# Mutating a minibinder against a colicin immunity protein

The target was a colicin immunity protein from Enterobacterales, a type of protein that protects bacteria from their own colicin toxin. Its site spanned helices and adjoining loops, mixing acidic, aromatic and small side chains.

Target sequence: MSMKLIEIAQALLDSKLTADEYESQYLNVWRKERDDGTLRNDSNDVGYCAAELFSLADCYTSSPNRDGSDLDENELKIEVKKTLEKYNFLKKE

Starting minibinder, 66 residues: NEPEKEIEKKVEKAKEALKKAKNDKKAVKELKILTRMVKHIGEVYGVSVPERALNEFKEAIKKYAQ

Structure prediction before any mutation:
Amino acid sequence: MSMKLIEIAQALLDSKLTADEYESQYLNVWRKERDDGTLRNDSNDVGYCAAELFSLADCYTSSPNRDGSDLDENELKIEVKKTLEKYNFLKKE
Amino acid sequence: NEPEKEIEKKVEKAKEALKKAKNDKKAVKELKILTRMVKHIGEVYGVSVPERALNEFKEAIKKYAQ
Repeated sequence: MSMKLIEIAQALLDSKLTADEYESQYLNVWRKERDDGTLRNDSNDVGYCAAELFSLADCYTSSPNRDGSDLDENELKIEVKKTLEKYNFLKKE
Repeated sequence: NEPEKEIEKKVEKAKEALKKAKNDKKAVKELKILTRMVKHIGEVYGVSVPERALNEFKEAIKKYAQ
């Protein structure tokens, strides 16, 4: 389970995924792991990081109906980077 | 640390963002992010969330996002 969600977020920052692909893939993996109980078995840092990354996907929209509380693609990437840095999952170059 | 303490930390940060949300769109985004984080941590770990506080945050997001 657990590192797969982190890897999806890393792929967004590496430009291997668009923001729409991140949102779709993250939500699909999250729901599957929630339903099969896998998320609860994570270490606290991985579990909290995954929940925060899910919340960012939840706040992202590509819709023209986006309001001032929603994230666009550039804002999503900024927040994902901050979250990975906070939990020490940001890849170094 | 326990999920209840992580939720409490995020609620306190959300209260700080709420103080700024009237005049700061970045604070509105932060408030929404934190509100969603509290909800999702509660769902993952099966712990209670402070529903009254979350409802207050959601109302403020609605009010100040426009």

All structures and binding outcomes here were predictions, with no affinity measurements behind them. Each step mutated the parent sequence, meaning the best binder so far.

## Step 1: p.Asn1Arg

The binder's terminal Asn1 made a backbone hydrogen bond to target Tyr48. Arginine left predicted binding essentially unchanged and was not kept. It packed against Tyr48, bonded to target Asn44 and formed a salt bridge with Asp45, perhaps too exposed to matter.

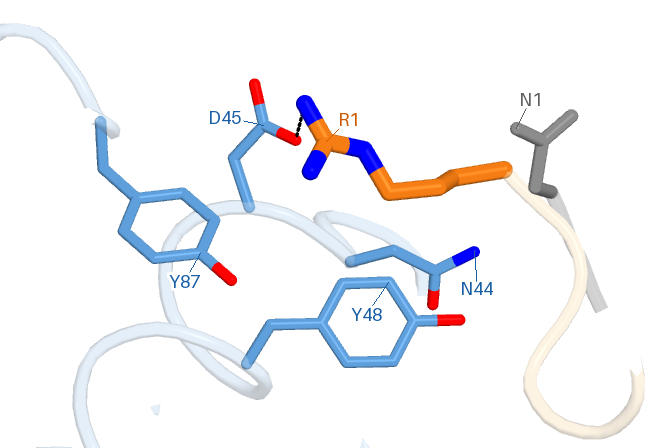
p.Asn1Arg (old side chain gray, new orange) with target Asn44, Asp45 and Tyr48 (blue). Dashes in these pictures mark polar contacts in a single prediction; the text counts only contacts that most of the models share.

## Step 2: p.Glu43Tyr and p.Tyr45Gln

On the binder's second helix, Glu43 had no lasting partner, while Tyr45 lay against target Tyr48. The double mutant was predicted to bind far worse. It could not be placed reliably, so lost aromatic packing was only a possible cause.

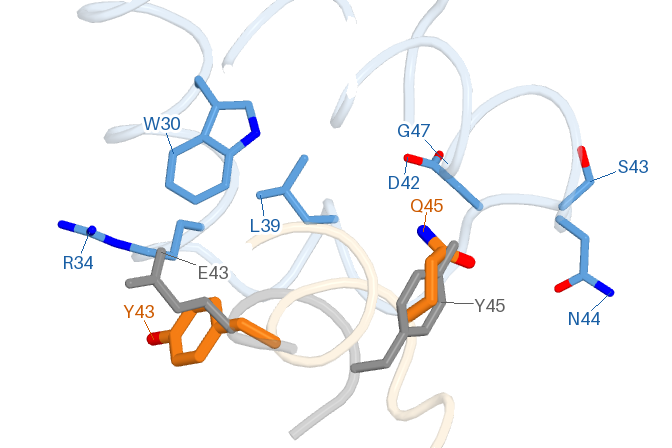
p.Glu43Tyr and p.Tyr45Gln with target Trp30, Leu39 and Asn44.

## Step 3: p.Pro3Arg and p.Ala65Glu

Binder Pro3, in the first helix, grazed target Tyr48; Ala65, in the third, touched target Asp67 and bonded backbone to backbone with Gly68. The pair underperformed in silico. Arg3 packed against Tyr48 and Glu65 bonded to target Ser69, but repulsion from Asp67 may have outweighed both.

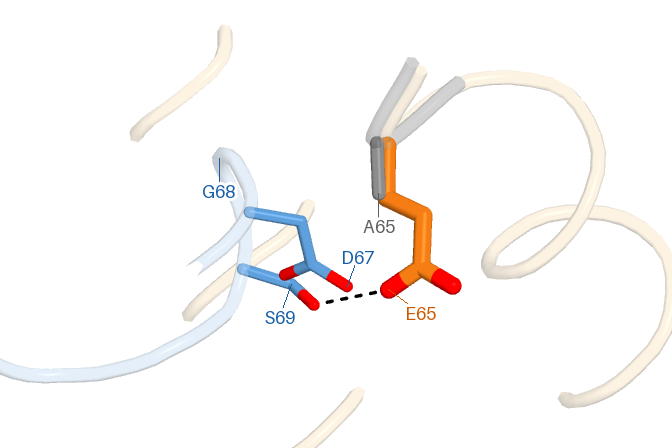
p.Ala65Glu with target Asp67, Gly68 and Ser69.

## Step 4: p.His40Asn, p.Glu43Asp and p.Ala65Gly

Binder His40 contacted target Phe54 and Ser55 and hydrogen-bonded to Asp58; Glu43 was unengaged, and Ala65 met target Asp67 and Gly68. These mutations were predicted to boost binding and entered the parent sequence. Asn40 kept Phe54 and bonded to Ser55, Asp43 stayed free, and Gly65 retained the backbone bond. Smaller side chains may have fitted better, though none was tested alone.

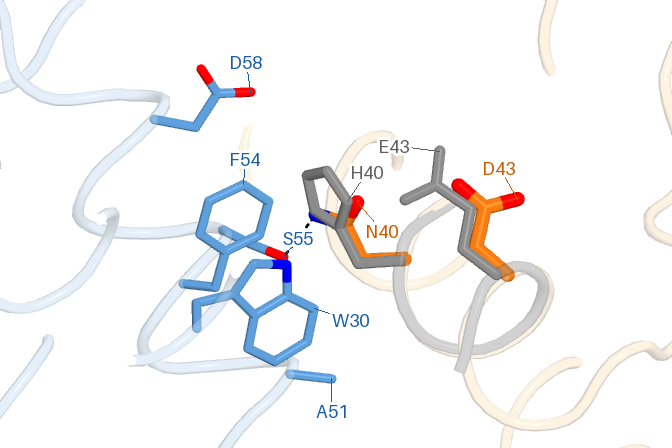
p.His40Asn and p.Glu43Asp with target Phe54, Ser55 and Asp58.

## Step 5: p.Lys10Trp and p.Val44Tyr

Binder Lys10 formed a salt bridge with target Glu52, and Val44 rested on target Trp30 and Leu39. The aromatic replacements were predicted to destabilize the complex greatly. Tyr44 added contact with target Gly47 and a bond to Leu39's backbone, but Trp10 gave up the salt bridge. Lost charge pairing or excess bulk could have been responsible.

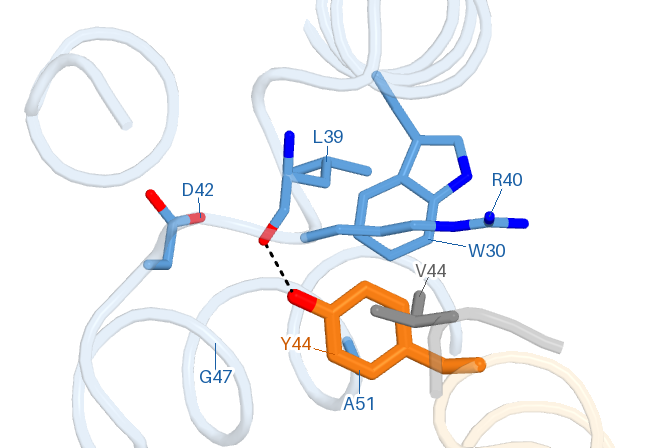
p.Val44Tyr with target Trp30, Leu39 and Gly47.

## Step 6: p.Met37Thr

Midway along the binder's second helix, Met37 touched target Glu52, Ser55 and Leu56, with a backbone bond to Ser55. Threonine outperformed it in silico and was carried forward. Thr37 nestled against target Ala51 and Glu52 and added a hydrogen bond to Ser55, suggesting that a short hydroxyl-bearing side chain suited this spot.

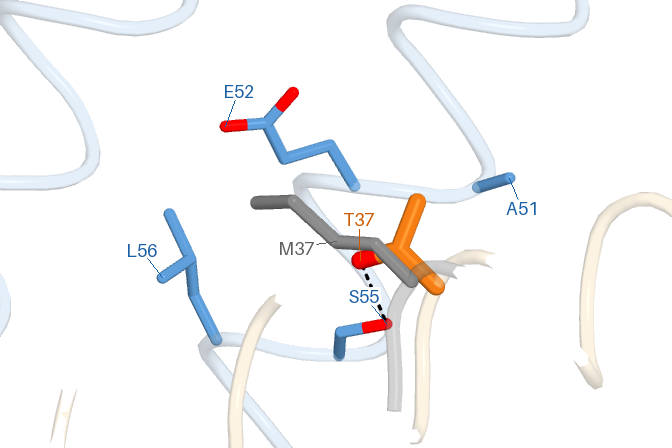
p.Met37Thr with target Ala51, Glu52 and Ser55.

## Step 7: p.Ile33Arg and p.Thr37Met

Binder Ile33 leaned on target Leu56 and Glu79, while Thr37 bonded to target Ser55. This variant was predicted to bind much worse. Arg33 kept the same neighbors without forming a salt bridge, and Met37 lacked the hydroxyl bond. Undoing the previous gain probably contributed, as may crowding a charge against leucine.

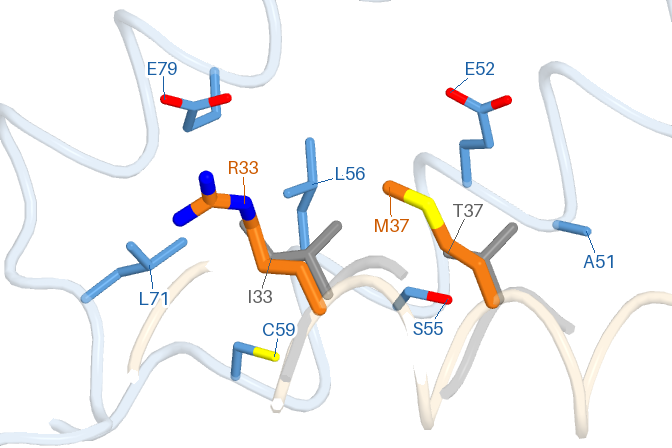
p.Ile33Arg and p.Thr37Met with target Ser55, Leu56 and Glu79.

## Step 8: p.Thr37Arg, p.Tyr45Glu and p.Ile61Tyr

Binder Thr37 met target Ala51, Glu52 and Ser55; Tyr45 touched target Arg40 and Tyr48; Ile61 skimmed target Ser69. The mutations were predicted to diminish binding severely. No dependable arrangement emerged to explain why, although arginine may have been too large for threonine's place.

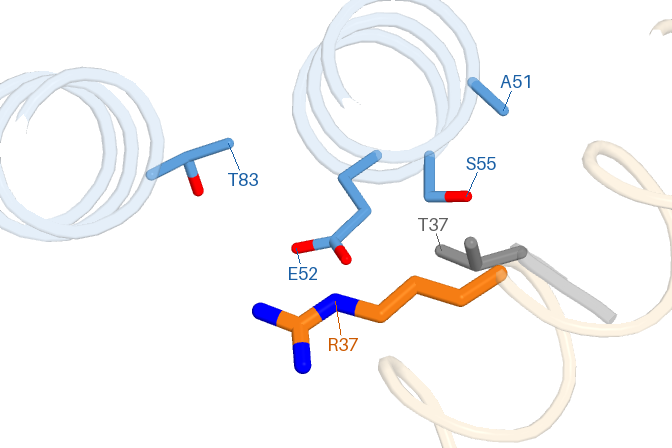
p.Thr37Arg with target Ala51, Glu52 and Ser55.

## Step 9: p.Asn1Phe and p.Ile33Lys

Binder Asn1 made backbone bonds to target Asn44 and Tyr48, and Ile33 contacted target Leu56 and Glu79. The pair underperformed badly in silico. Phe1 lay against Tyr48, while Lys33 paired with Glu79 but approached target Lys86. The salt bridge may not have repaid that repulsion and the cost of stripping water from a charge.

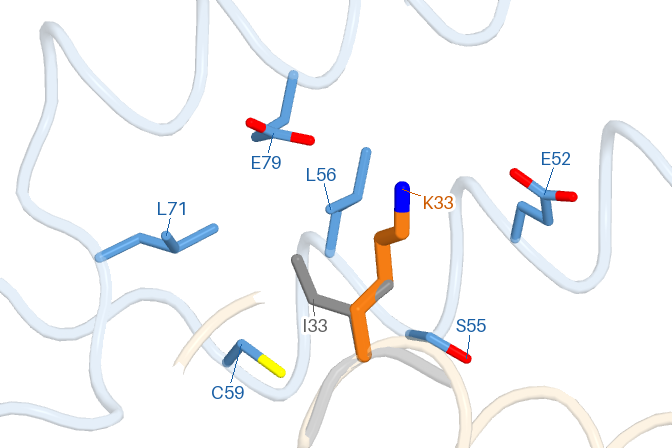
p.Ile33Lys with target Leu56 and Glu79.

## Step 10: p.Val28Leu and p.Asn40Leu

Binder Val28 touched target Ser69; Asn40 sat against target Trp30, Ala51 and Phe54 and bonded to Ser55. The two leucines were predicted to stabilize the complex and joined the parent sequence. Leu28 also reached target Gly68, and Leu40 kept the nonpolar neighbors without the hydrogen bond. Longer reach, a better hydrophobic match or both could explain the gain.

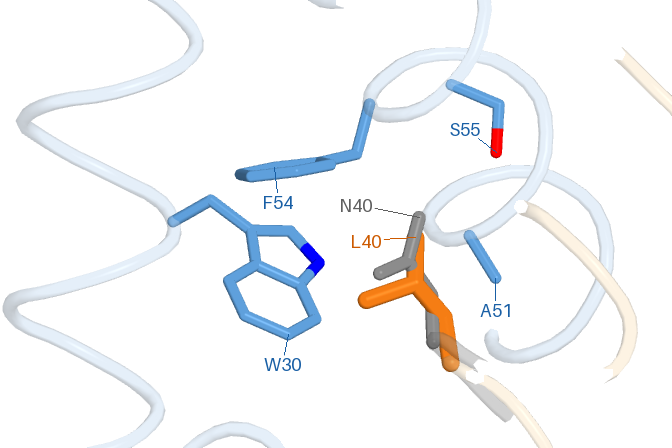
p.Asn40Leu with target Trp30, Ala51 and Phe54.

## Step 11: p.Leu28Asn

Binder Leu28 covered the target loop at Gly68 and Ser69. With asparagine, the design was predicted to bind worse. Asn28 only brushed Ser69, and binder Lys25 lost contact with Gly68, suggesting that nonpolar packing helped seat this end of the helix.

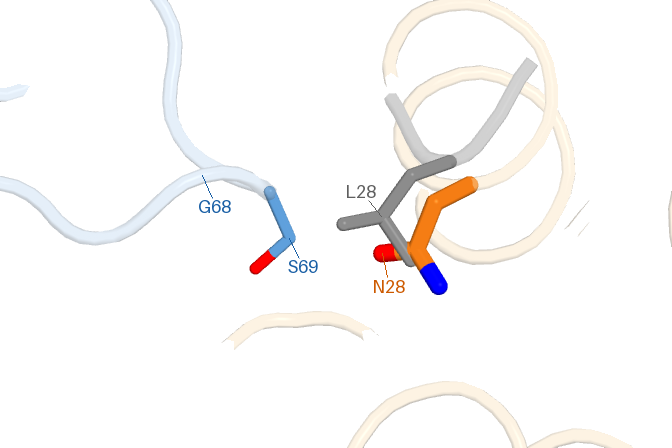
p.Leu28Asn with target Gly68 and Ser69.

## Step 12: p.Lys10Asn, p.Lys32Tyr and p.Ile33Arg

Binder Lys10 and Lys32 formed salt bridges with target Glu52 and Asp70, respectively, and Ile33 touched target Leu56. In silico, the triple mutant underperformed by a wide margin. Asn10 disengaged, Tyr32 bonded to target Asp58, and Arg33 paired with Glu52. These additions apparently could not replace the original bridges and a nonpolar position 33.

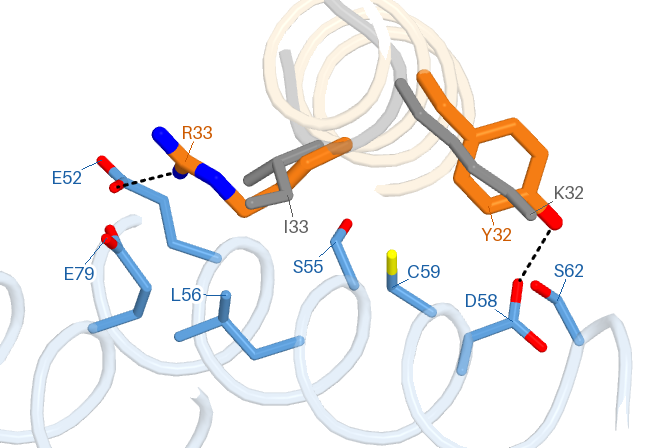
p.Lys32Tyr and p.Ile33Arg with target Glu52, Leu56 and Asp58.

## Step 13: p.Leu40Trp

Binder Leu40 occupied the patch formed by target Trp30, Ala51 and Phe54. Tryptophan was predicted to diminish binding. It retained both aromatic partners but exchanged Ala51 for target Ser55, perhaps because the ring was too broad to settle as leucine had.

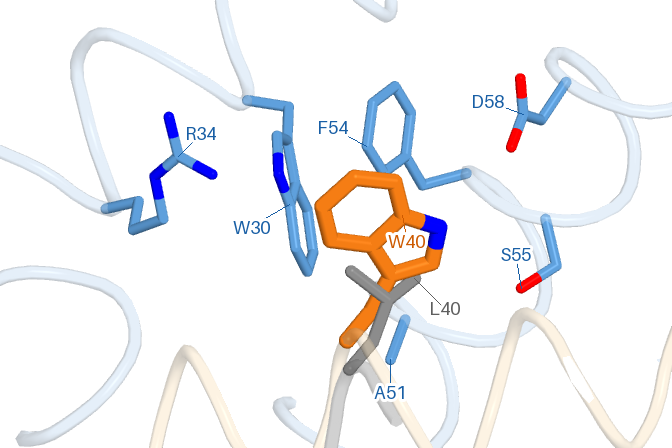
p.Leu40Trp with target Trp30, Ala51, Phe54 and Ser55.

## Step 14: p.Lys10Tyr, p.Lys29Arg and p.Leu40Tyr

Binder Lys10 and Lys29 paired with target Glu52 and Glu75, respectively, while Leu40 covered the hydrophobic patch. The combination was predicted to destabilize the complex sharply. Arg29 kept its salt bridge, and all three new residues made hydrogen bonds. Losing the Glu52 bridge and binder Gly65's backbone bond, or enlarging position 40, may have cost more.

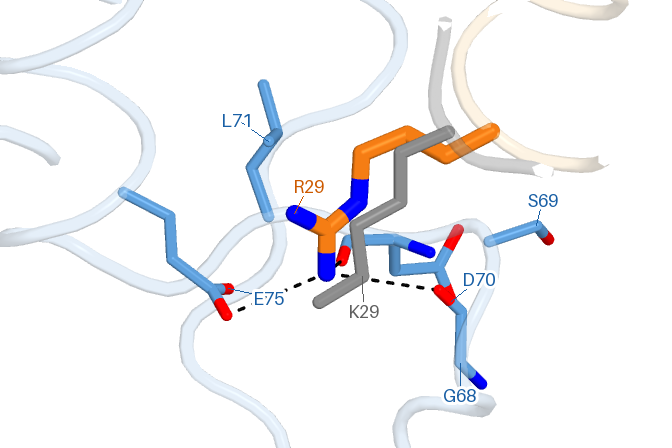
p.Lys29Arg with target Gly68, Asp70 and Glu75.

## Step 15: p.Leu40Val and p.Val44Gln

Binder Leu40 lay on target Trp30, Ala51 and Phe54, and Val44 on target Trp30 and Leu39. The variant performed comparably in silico, so the parent sequence stayed. Val40 preserved leucine's partners, whereas Gln44 made only glancing contact, hinting that close packing at 44 was dispensable here.

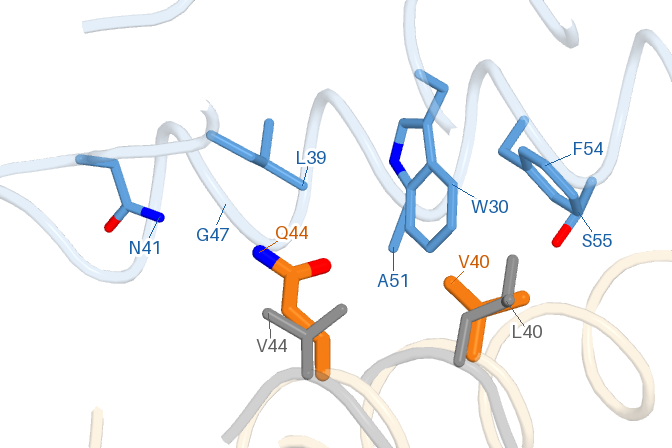
p.Leu40Val and p.Val44Gln with target Trp30, Leu39 and Phe54.

## Step 16: p.Lys10Asn, p.Lys29Asn and p.Tyr45His

Binder Lys10 and Lys29 bridged to target Glu52 and Glu75, and Tyr45 met target Tyr48. The mutant was predicted to bind worse. His45 still touched Tyr48, but neither asparagine could form a salt bridge. Binder Lys25 took over Glu75, possibly cushioning the loss.

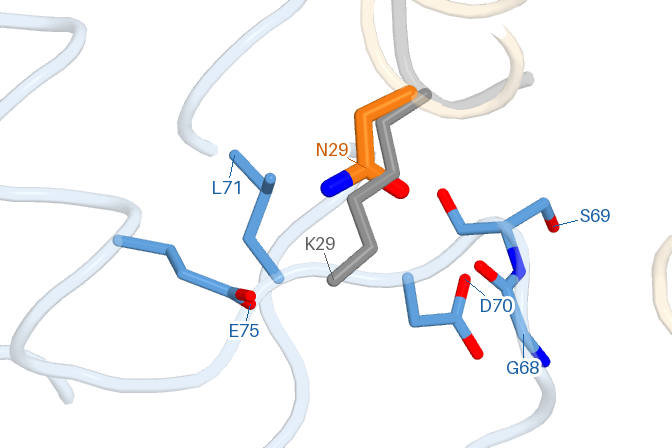
p.Lys29Asn with target Leu71 and Glu75.

## The resulting design and the target's preferences

The best design came from step 10 and far outperformed the start in silico. Relative to the start, it carried p.Val28Leu, p.Met37Thr, p.His40Leu, p.Glu43Asp and p.Ala65Gly.

Final sequence: NEPEKEIEKKVEKAKEALKKAKNDKKALKELKILTRTVKLIGDVYGVSVPERALNEFKEAIKKYGQ

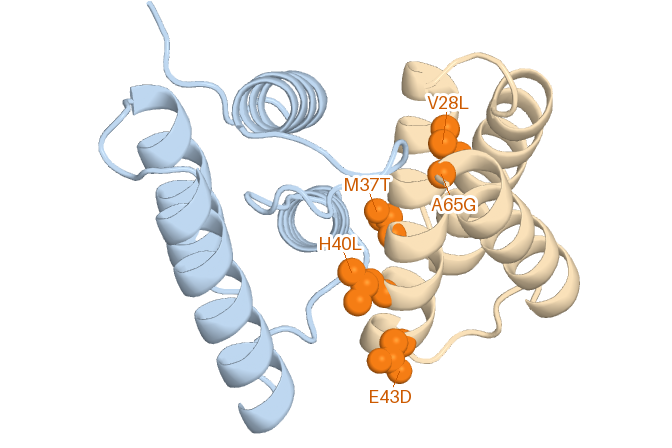
The final complex, with the target pale blue, the binder pale orange and mutated side chains as orange spheres.

The binder's second helix carried most of the confidently modelled interface. The predictions favored aliphatic side chains at binder position 28 against the target loop, at 33 against target Leu56, and at 40 against target Trp30, Ala51 and Phe54. At 37 they favored threonine, bonded to target Ser55. Evidence from combined mutations also supported keeping lysines at 10, 29 and 32 opposite target Glu52, Glu75 and Asp70, and tyrosine at 45 beside target Tyr48.

The predictions disfavored asparagine at binder position 28 and large rings at 40. Less certainly, they argued against positive charge at 33, long side chains at 37 and an acid at 65. Extra hydrogen bonds or salt bridges did not reliably improve predicted binding, particularly when they displaced existing packing or charge pairs.